Mutating an antibody against FabG

The target is the 3-oxoacyl-[acyl-carrier-protein] reductase FabG from Enterobacteriaceae.

Target sequence: MTQRIALVTGGSRGLGKNAALKLAAKGTDIILTYHSNRQAALEVVAEIEQKGVKAAALALNVADTSSFESFALEVETLLQQRWQRGTFDYLLNNAGIVSTSPLHRPAKRSLTS

Starting antibody Fv, with its heavy chain (HC) and light chain (LC) each numbered sequentially: VH: EVKLLESGPGLVQPSQTLSLTCTVSGFSLTKYFVSWVRQPPGKGLEWIAAILIRGTTLYNSALKSRLSINRDTSKSQVFLKMNSLQTEDTAIYFCTRITFAEYDSYWGPGTMVTVSS VL: DIQMTQSPPSLSASLGDKVTITCQASQDIEKFLAWYQQKPGKAPRQLIRYMNKLALGTPSRFSGSGSGRDFSFSISNVASEDIASYYCLQVFRLMTFGAGTKLEIK

Predicted complex (target, then binder):
């Protein structure tokens, strides 16, 4: 009954994109991150939405750990506004964020790449 | 039935601290977040603060240094404090439930706060 | 914070007209835009959410369009009950209202 939501870091290309599409095909809603190519990320969001689930894209530079608290706030706000939720269920850490990040505390165990 | 009701002091002096209470009914603060919005007389709407369902606080950047938002979920109340009041803080203060996950927004009737010597 | 530039600040219409109000965001907000109506002395009322979804009880003569940074709100067949101020609201990052548009009927 409860809709599953996954956060996929580095989800606009490569392995992250493929994982996001596979999760979406199984009925999982997707928040994906991209570093600099917003257009590529929005194309993946559209492709995910074609599978009948919700998706959104947020910018994140995984090398800039000083931005992680702000990014975590952006994720929480997006979850609240789009999903009426406080947390996501799965973290697919494809881009390799560090384990002390606020992003490593989802409602469910994280998924690693 | 969803309702929100603001209460506050009405008249305050410059440099004092504003304390407002929003009492909600018909929903839980653990499922829906609440925002504060103000409107100076004859002017537009300004969002000032919110408290999310996990208790995370958000503030308008221009006002952040003077604001504090808290809640008591067991009493269905949200509290707003604003320090160092000035005459330009004179406004109607609304508490609201705004969400993109729901079809409707809900607003209290607002409470007038006048900052004057 | 994201700035919202709303225009015009006021406009005057005859009954039955179509009017259009615009908002421009300082950065891409996707479709995270709502439109509100406020009648004098009343709390605001949501008319449109998520760029073009009608809120509960919104007449179909109200519509929204746009995406990214540029958004429009239209009232077709303007009626006397539409005398109000109208505001856009972005909710992509924090929340920001546009400055508002006052609609008057000739």
């Amino acid at each position: 009954m409860t809709q599953r939501i996954a956060l996929v870091t580095g989800g606009s290309r490569g392995l992250g994109k493929n994982a996001a599409l596979k999760l979406a095909a199984k009925g999982t809603d997707i928040i994906l991150t991209y570093h600099s190519n917003r257009q590529a990320a929005l194309e993946v969001v559209a492709e995910i939405e074609q599978k009948g689930v919700k998706a959104a894209a947020l910018a994140l530079n995984v090398a800039d750990t000083s931005s992680f608290e702000s990014f975590a706030l952006e994720v929480e706000t997006l979850l609240q506004q789009r999903w009426q939720r406080g947390t996501f269920d799965y973290l697919l850490n494809n881009a390799g964020i560090v384990s002390t990040s606020p992003l490593h505390r989802p409602a469910k165990r994280s998924l690693t790449s | 039935e969803v309702k929100l009701l603001e209460s506050g002091p009405g008249l305050v002096q410059p440099s004092q601290t504003l304390s407002l209470t929003c009492t909600v009914s018909g929903f839980s603060l653990t499922k829906y977040f609440v925002s504060w919005v103000r409107q100076p007389p004859g002017k537009g709407l300004e969002w000032i603060a919110a408290i999310l369902i996990r208790g995370t606080t958000l503030y308008n950047s221009a006002l952040k240094s003077r604001l504090s938002i808290n809640r008591d979920t067991s009493k269905s109340q949200v509290f707003l404090k604003m320090n160092s009041l000035q005459t330009e803080d004179t406004a109607i203060y609304f508490c609201t439930r705004i969400t993109f996950a729901e079809y409707d927004s809900y607003w209290g009737p607002g409470t007038m706060v006048t900052v004057s010597s | 914070d994201i700035q919202m530039t709303q225009s015009p600040p006021s406009l005057s219409a005859s009954l039955g007209d179509k009017v259009t109000i615009t908002c421009q965001a300082s950065q891409d907000i996707e479709k995270f835009l709502a439109w509100y109506q406020q009648k004098p002395g009343k709390a605001p009322r949501q008319l449109i959410r998520y760029m073009n979804k009608l809120a509960l009880g919104t007449p179909s003569r109200f519509s929204g369009s746009g995406s990214g940074r540029d958004f429009s709100f239209s009232i077709s067949n303007v009626a006397s009950e539409d005398i109000a101020s109208y505001y856009c609201l972005q909710v992509f990052r924090l929340m920001t209202f546009g400055a508002g548009t006052k609609l008057e009927i000739k």

All structures and effects described here come from computer predictions of the interface, and none has been measured.

1. Q: What does LC Y50→F do in CDR-L2? A: The modelled interface deteriorates. Y50 rests against R82, in a target helix, and hydrogen-bonds to it. Phenylalanine keeps the ring but lacks the hydroxyl, so that bond probably matters in this setting. The mutant cannot be placed reliably on the target, and the starting design stays.

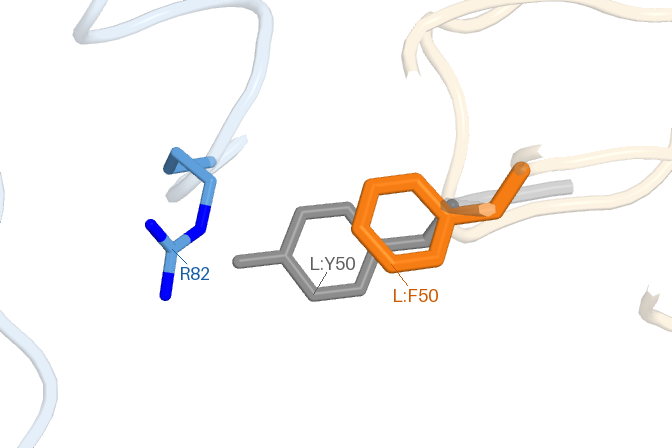
LC Y50→F beside target R82, with the old side chain in gray, the new one in orange and target residues in blue. In every panel, a dashed line is a polar contact in that particular model; the text counts only contacts that most of the models share.

2. Q: How does LC E30→P fare in CDR-L1? A: It comes out far behind in the prediction. E30 forms a salt bridge with target R38. Proline removes the charge and restricts the loop's backbone, and either could be the cause. No dependable binding arrangement emerges, so E30 is retained.

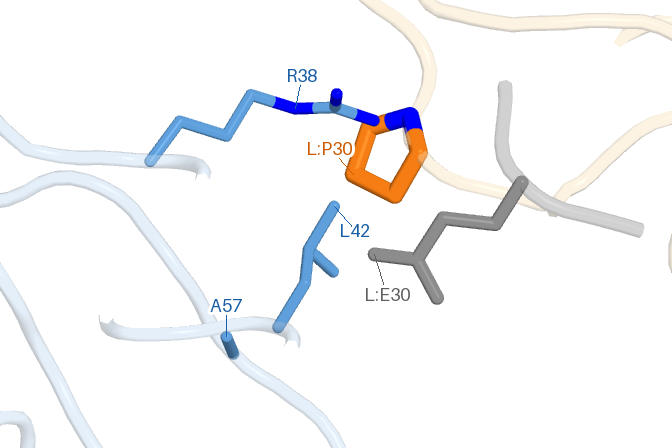
LC E30→P with target R38, L42 and A57.

3. Q: What follows from HC T56→S in CDR-H2? A: The modelled interface improves, and this becomes the best design so far. Threonine both leans on and hydrogen-bonds to target E76, while serine keeps only the bond. The antibody resettles: HC R54 now lies against E76, LC D28 lets go of target R38, and LC F32 leaves target L78. Dropping a methyl group may give the loop more room beside the helix.

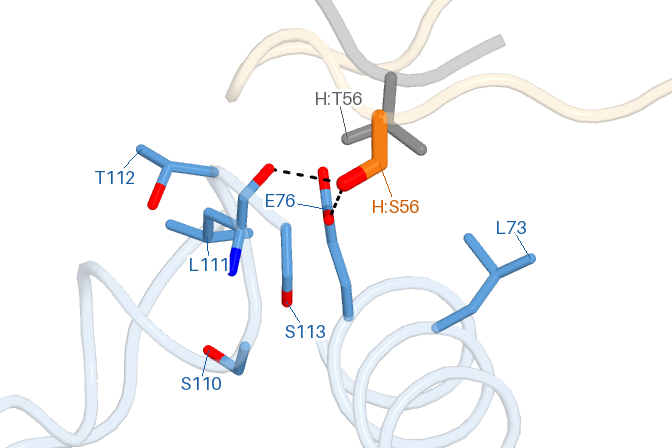
HC T56→S with nearby target residues, including L73 and E76.

4. Q: And HC S56→L at the same spot? A: This is predicted to destabilize the complex severely. Leucine cannot replace serine's hydrogen bond to target E76, and it brings a bulky, greasy group toward a charged one. The mutant's placement is uncertain, but the three residues tried suggest a preference for something small with a hydroxyl. S56 stays.

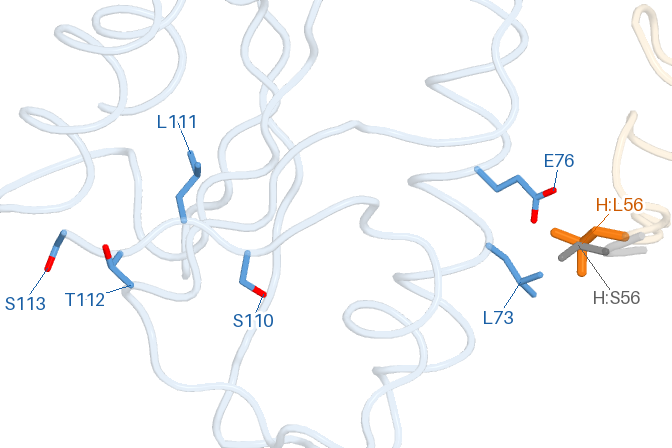
HC S56→L with nearby target residues, including L73 and E76.

5. Q: What happens with LC E30→L? A: It is expected to reduce affinity sharply. In the best design so far, E30 makes its salt bridge with target R82. Leucine offers no such pairing, and the complex cannot be modelled with confidence. Since leucine lacks proline's backbone restriction, the two results together hint that this position needs a polar group. E30 remains.

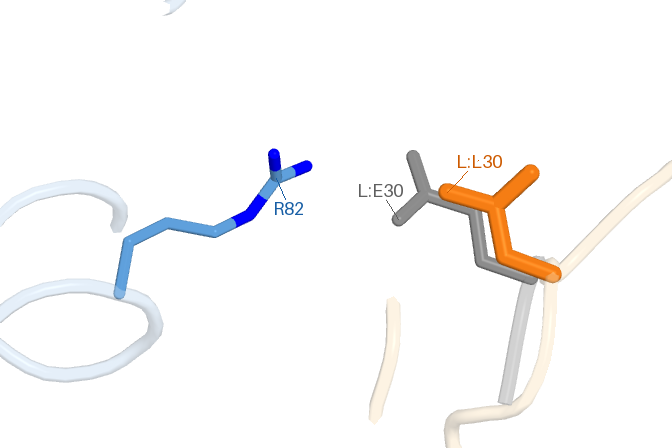
LC E30→L near target R82, with the mutant overlaid on the earlier design's pose.

6. Q: What is the effect of HC F100→S in CDR-H3? A: The prediction is essentially level. The ring lies against target Q80 and Q81, whereas serine hydrogen-bonds to the Q81 backbone through both its side chain and its main chain. As the antibody moves, HC A101 and LC D28 gain backbone hydrogen bonds with target Q81 and R38 respectively, but LC E30 nears the similarly charged target E49. Gains and losses may cancel, and F100 is kept.

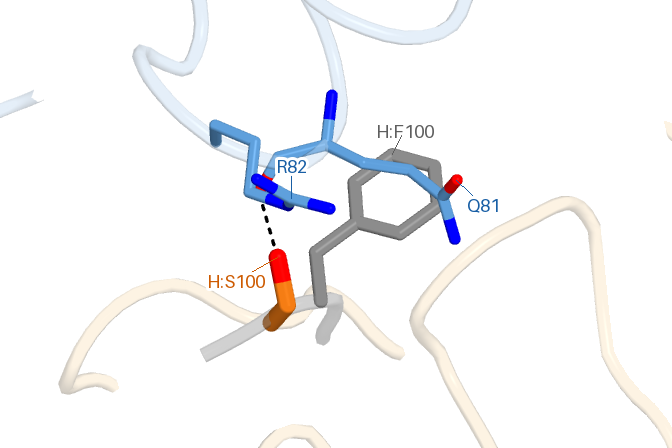
HC F100→S with target Q81 and R82, the old binder overlaid on the new pose.

7. Q: Where does LC V91→G in CDR-L3 lead? A: It is predicted to stabilize the complex greatly, giving a new best design so far. Valine and glycine both make a backbone hydrogen bond with target Q81. The difference lies around them: the antibody repositions, HC F33 meets Q81, and HC F100 and A101 each form a main-chain hydrogen bond with its backbone. Removing the side chain plausibly lets both chains close around this part of the helix.

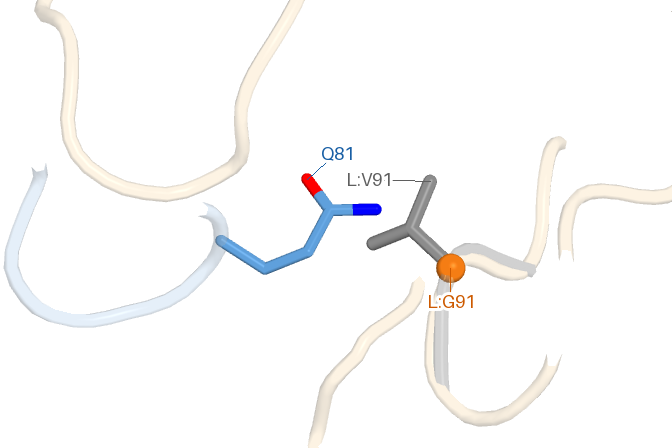
LC V91→G at target Q81, the old binder overlaid on the new pose.

8. Q: What about LC G91→N? A: The modelled interface deteriorates badly. Asparagine loses the backbone hydrogen bond and only grazes target Q81. HC L58 and A101 pick up target T77 and Q84 respectively, but A101 leaves target R82, LC F32 leaves Q81, and LC E30 loses a hydrogen bond to the target A57 backbone. With valine also behind glycine, space seems to be the limit here. G91 stays.

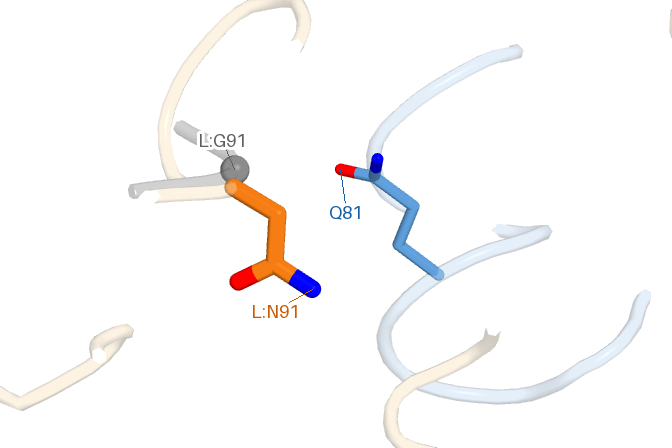
LC G91→N at target Q81.

9. Q: How does HC L58→E play out in CDR-H2? A: It falls far behind in the prediction. Leucine sits against target L73. Glutamate still reaches L73, and adds contact and a hydrogen bond with target T77, so the contacts alone do not explain the result. A charge may be costly beside a hydrophobic side chain, especially with target E74 and E76 in the same helix. L58 is retained.

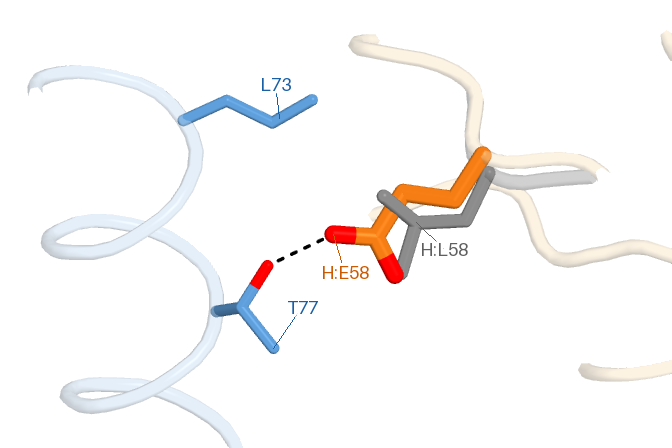
HC L58→E with target L73 and T77.

10. Q: What comes of HC T99→S in CDR-H3? A: It is expected to reduce affinity. Threonine only brushes target Q80, Q81 and Q84, and serine makes no consistent contact. Next door, HC F100 loses its main-chain hydrogen bond with Q81, which suggests that the branched threonine helps hold the loop in shape. T99 remains.

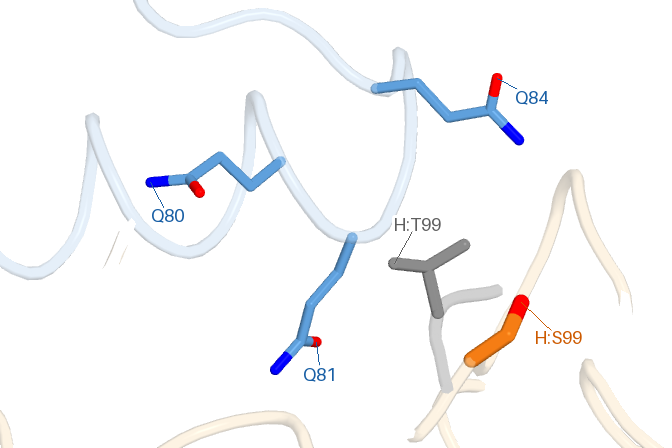
HC T99→S with target Q80, Q81 and Q84.

11. Q: What does HC L58→F do? A: The prediction is a strongly destabilized complex. The ring gives up leucine's contact with target L73 and merely skims target T77. The antibody is displaced, costing HC I53 its backbone hydrogen bond with target Q80, and LC E30 both its salt bridge with target R38 and its contact with target L42. Hydrophobicity alone appears insufficient without the right shape, and L58 stays.

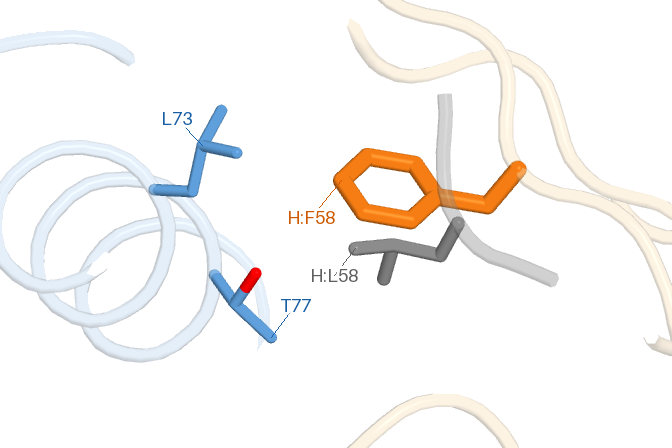
HC L58→F with target L73 and T77.

12. Q: How do HC Y32→R, LC K31→L and LC Y50→N fare together? A: The modelled interface deteriorates steeply. In CDR-H1, arginine keeps tyrosine's contact with the target loop residue Q84 and adds a hydrogen bond, and HC A101 also reaches Q84. However, LC position 31 loses its salt bridge with target E49, and LC position 50 loses its hold on target R82. Those losses may outweigh the gains, though no single mutation can be blamed. None is carried forward.

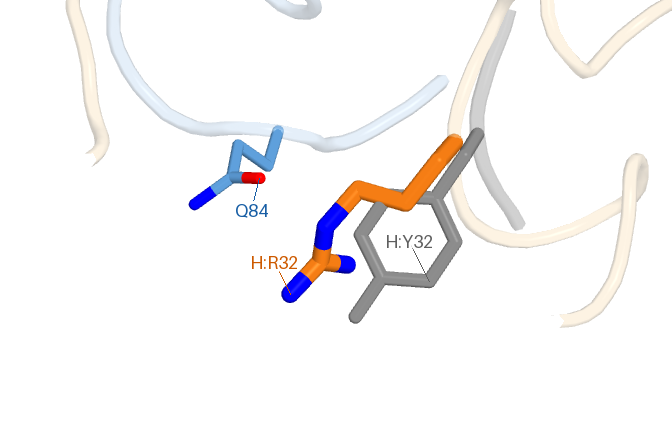
HC Y32→R, one of this round's mutations, at target Q84.

13. Q: What happens with HC T30→V in CDR-H1? A: The predicted outcome is about the same. Neither residue makes lasting contact with the target, so exchanging a hydroxyl for a methyl probably has little to disturb. T30 is kept.

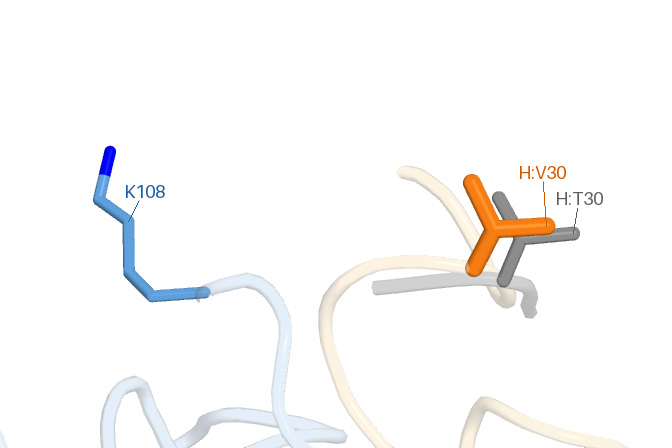
HC T30→V with target K108.

14. Q: What follows from combining HC T99→H, LC K31→Q and LC M95→H? A: The set is expected to reduce affinity heavily. HC T99 and LC M95, both in third CDR loops, lightly touch target Q81, where histidine rings might crowd the fit. Glutamine also removes the charge that pairs LC K31 with target E49. With no trustworthy model of the complex, the causes cannot be separated, and all three are dropped.

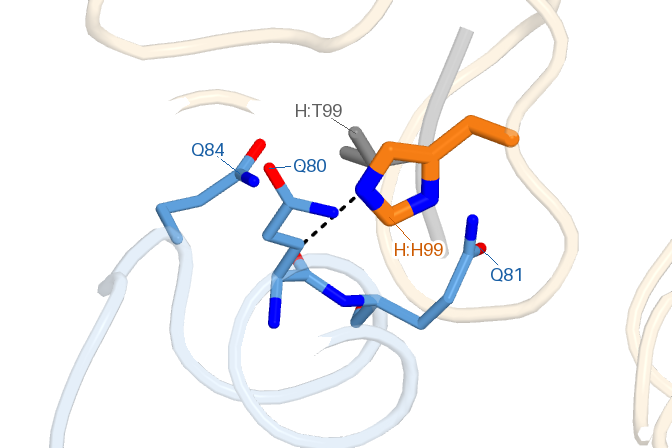
HC T99→H, one of this round's mutations, with target Q80, Q81 and Q84.

15. Q: What is the joint effect of LC E30→Q, LC Y50→F and LC R93→L? A: The trio comes out ahead in the prediction and is kept. Q30 loses the salt bridge with target R38 and contact with target A56, but still touches target L42 and hydrogen-bonds to the A57 backbone. F50 lies against target R82 without tyrosine's hydrogen bond, and L93 in CDR-L3 rests on target E74 where arginine made a salt bridge. LC F32 gains A56, while it and HC F33 leave target Q81, and LC D28 loses its salt bridge with R38. These contacts do not readily explain the gain, and no one mutation can be credited. Y50→F was behind on its own in the starting design, so its effect may depend on its surroundings.

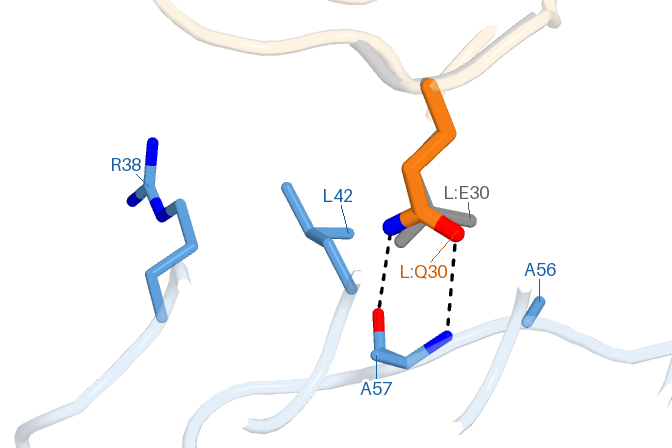
LC E30→Q, one of this round's mutations, with target R38, L42, A56 and A57.

The best design overall carries HC T56→S with LC E30→Q, Y50→F, V91→G and R93→L. It is far ahead of the start in the prediction, and its interface is modelled with confidence.

Final sequence: VH: EVKLLESGPGLVQPSQTLSLTCTVSGFSLTKYFVSWVRQPPGKGLEWIAAILIRGSTLYNSALKSRLSINRDTSKSQVFLKMNSLQTEDTAIYFCTRITFAEYDSYWGPGTMVTVSS VL: DIQMTQSPPSLSASLGDKVTITCQASQDIQKFLAWYQQKPGKAPRQLIRFMNKLALGTPSRFSGSGSGRDFSFSISNVASEDIASYYCLQGFLLMTFGAGTKLEIK

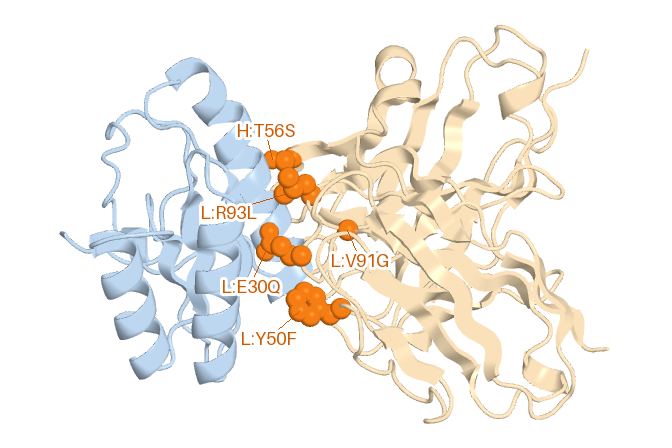
The whole final complex, with the target in pale blue, the binder in pale orange and side chains that differ from the start as orange spheres.

So what does this target want? The predictions favor a close fit along its helix from L73 to W83, with backbone hydrogen bonds from HC I53 to target Q80, and from HC F100, HC A101 and LC G91 to target Q81. They favor glycine at LC 91, threonine supporting the loop at HC 99, a small hydroxyl at HC 56 for target E76, and leucine at HC 58 for target L73.

Around that core, the preferred design sets aromatic rings at LC 32 and 50 against target R82, and HC Y32 against target Q84. It keeps a positive charge at LC 31 for target E49, and a polar side chain at LC 30, not necessarily charged, near target A57. The predictions argue against a side chain at LC 91, leucine at HC 56, glutamate or phenylalanine at HC 58, and proline or leucine at LC 30.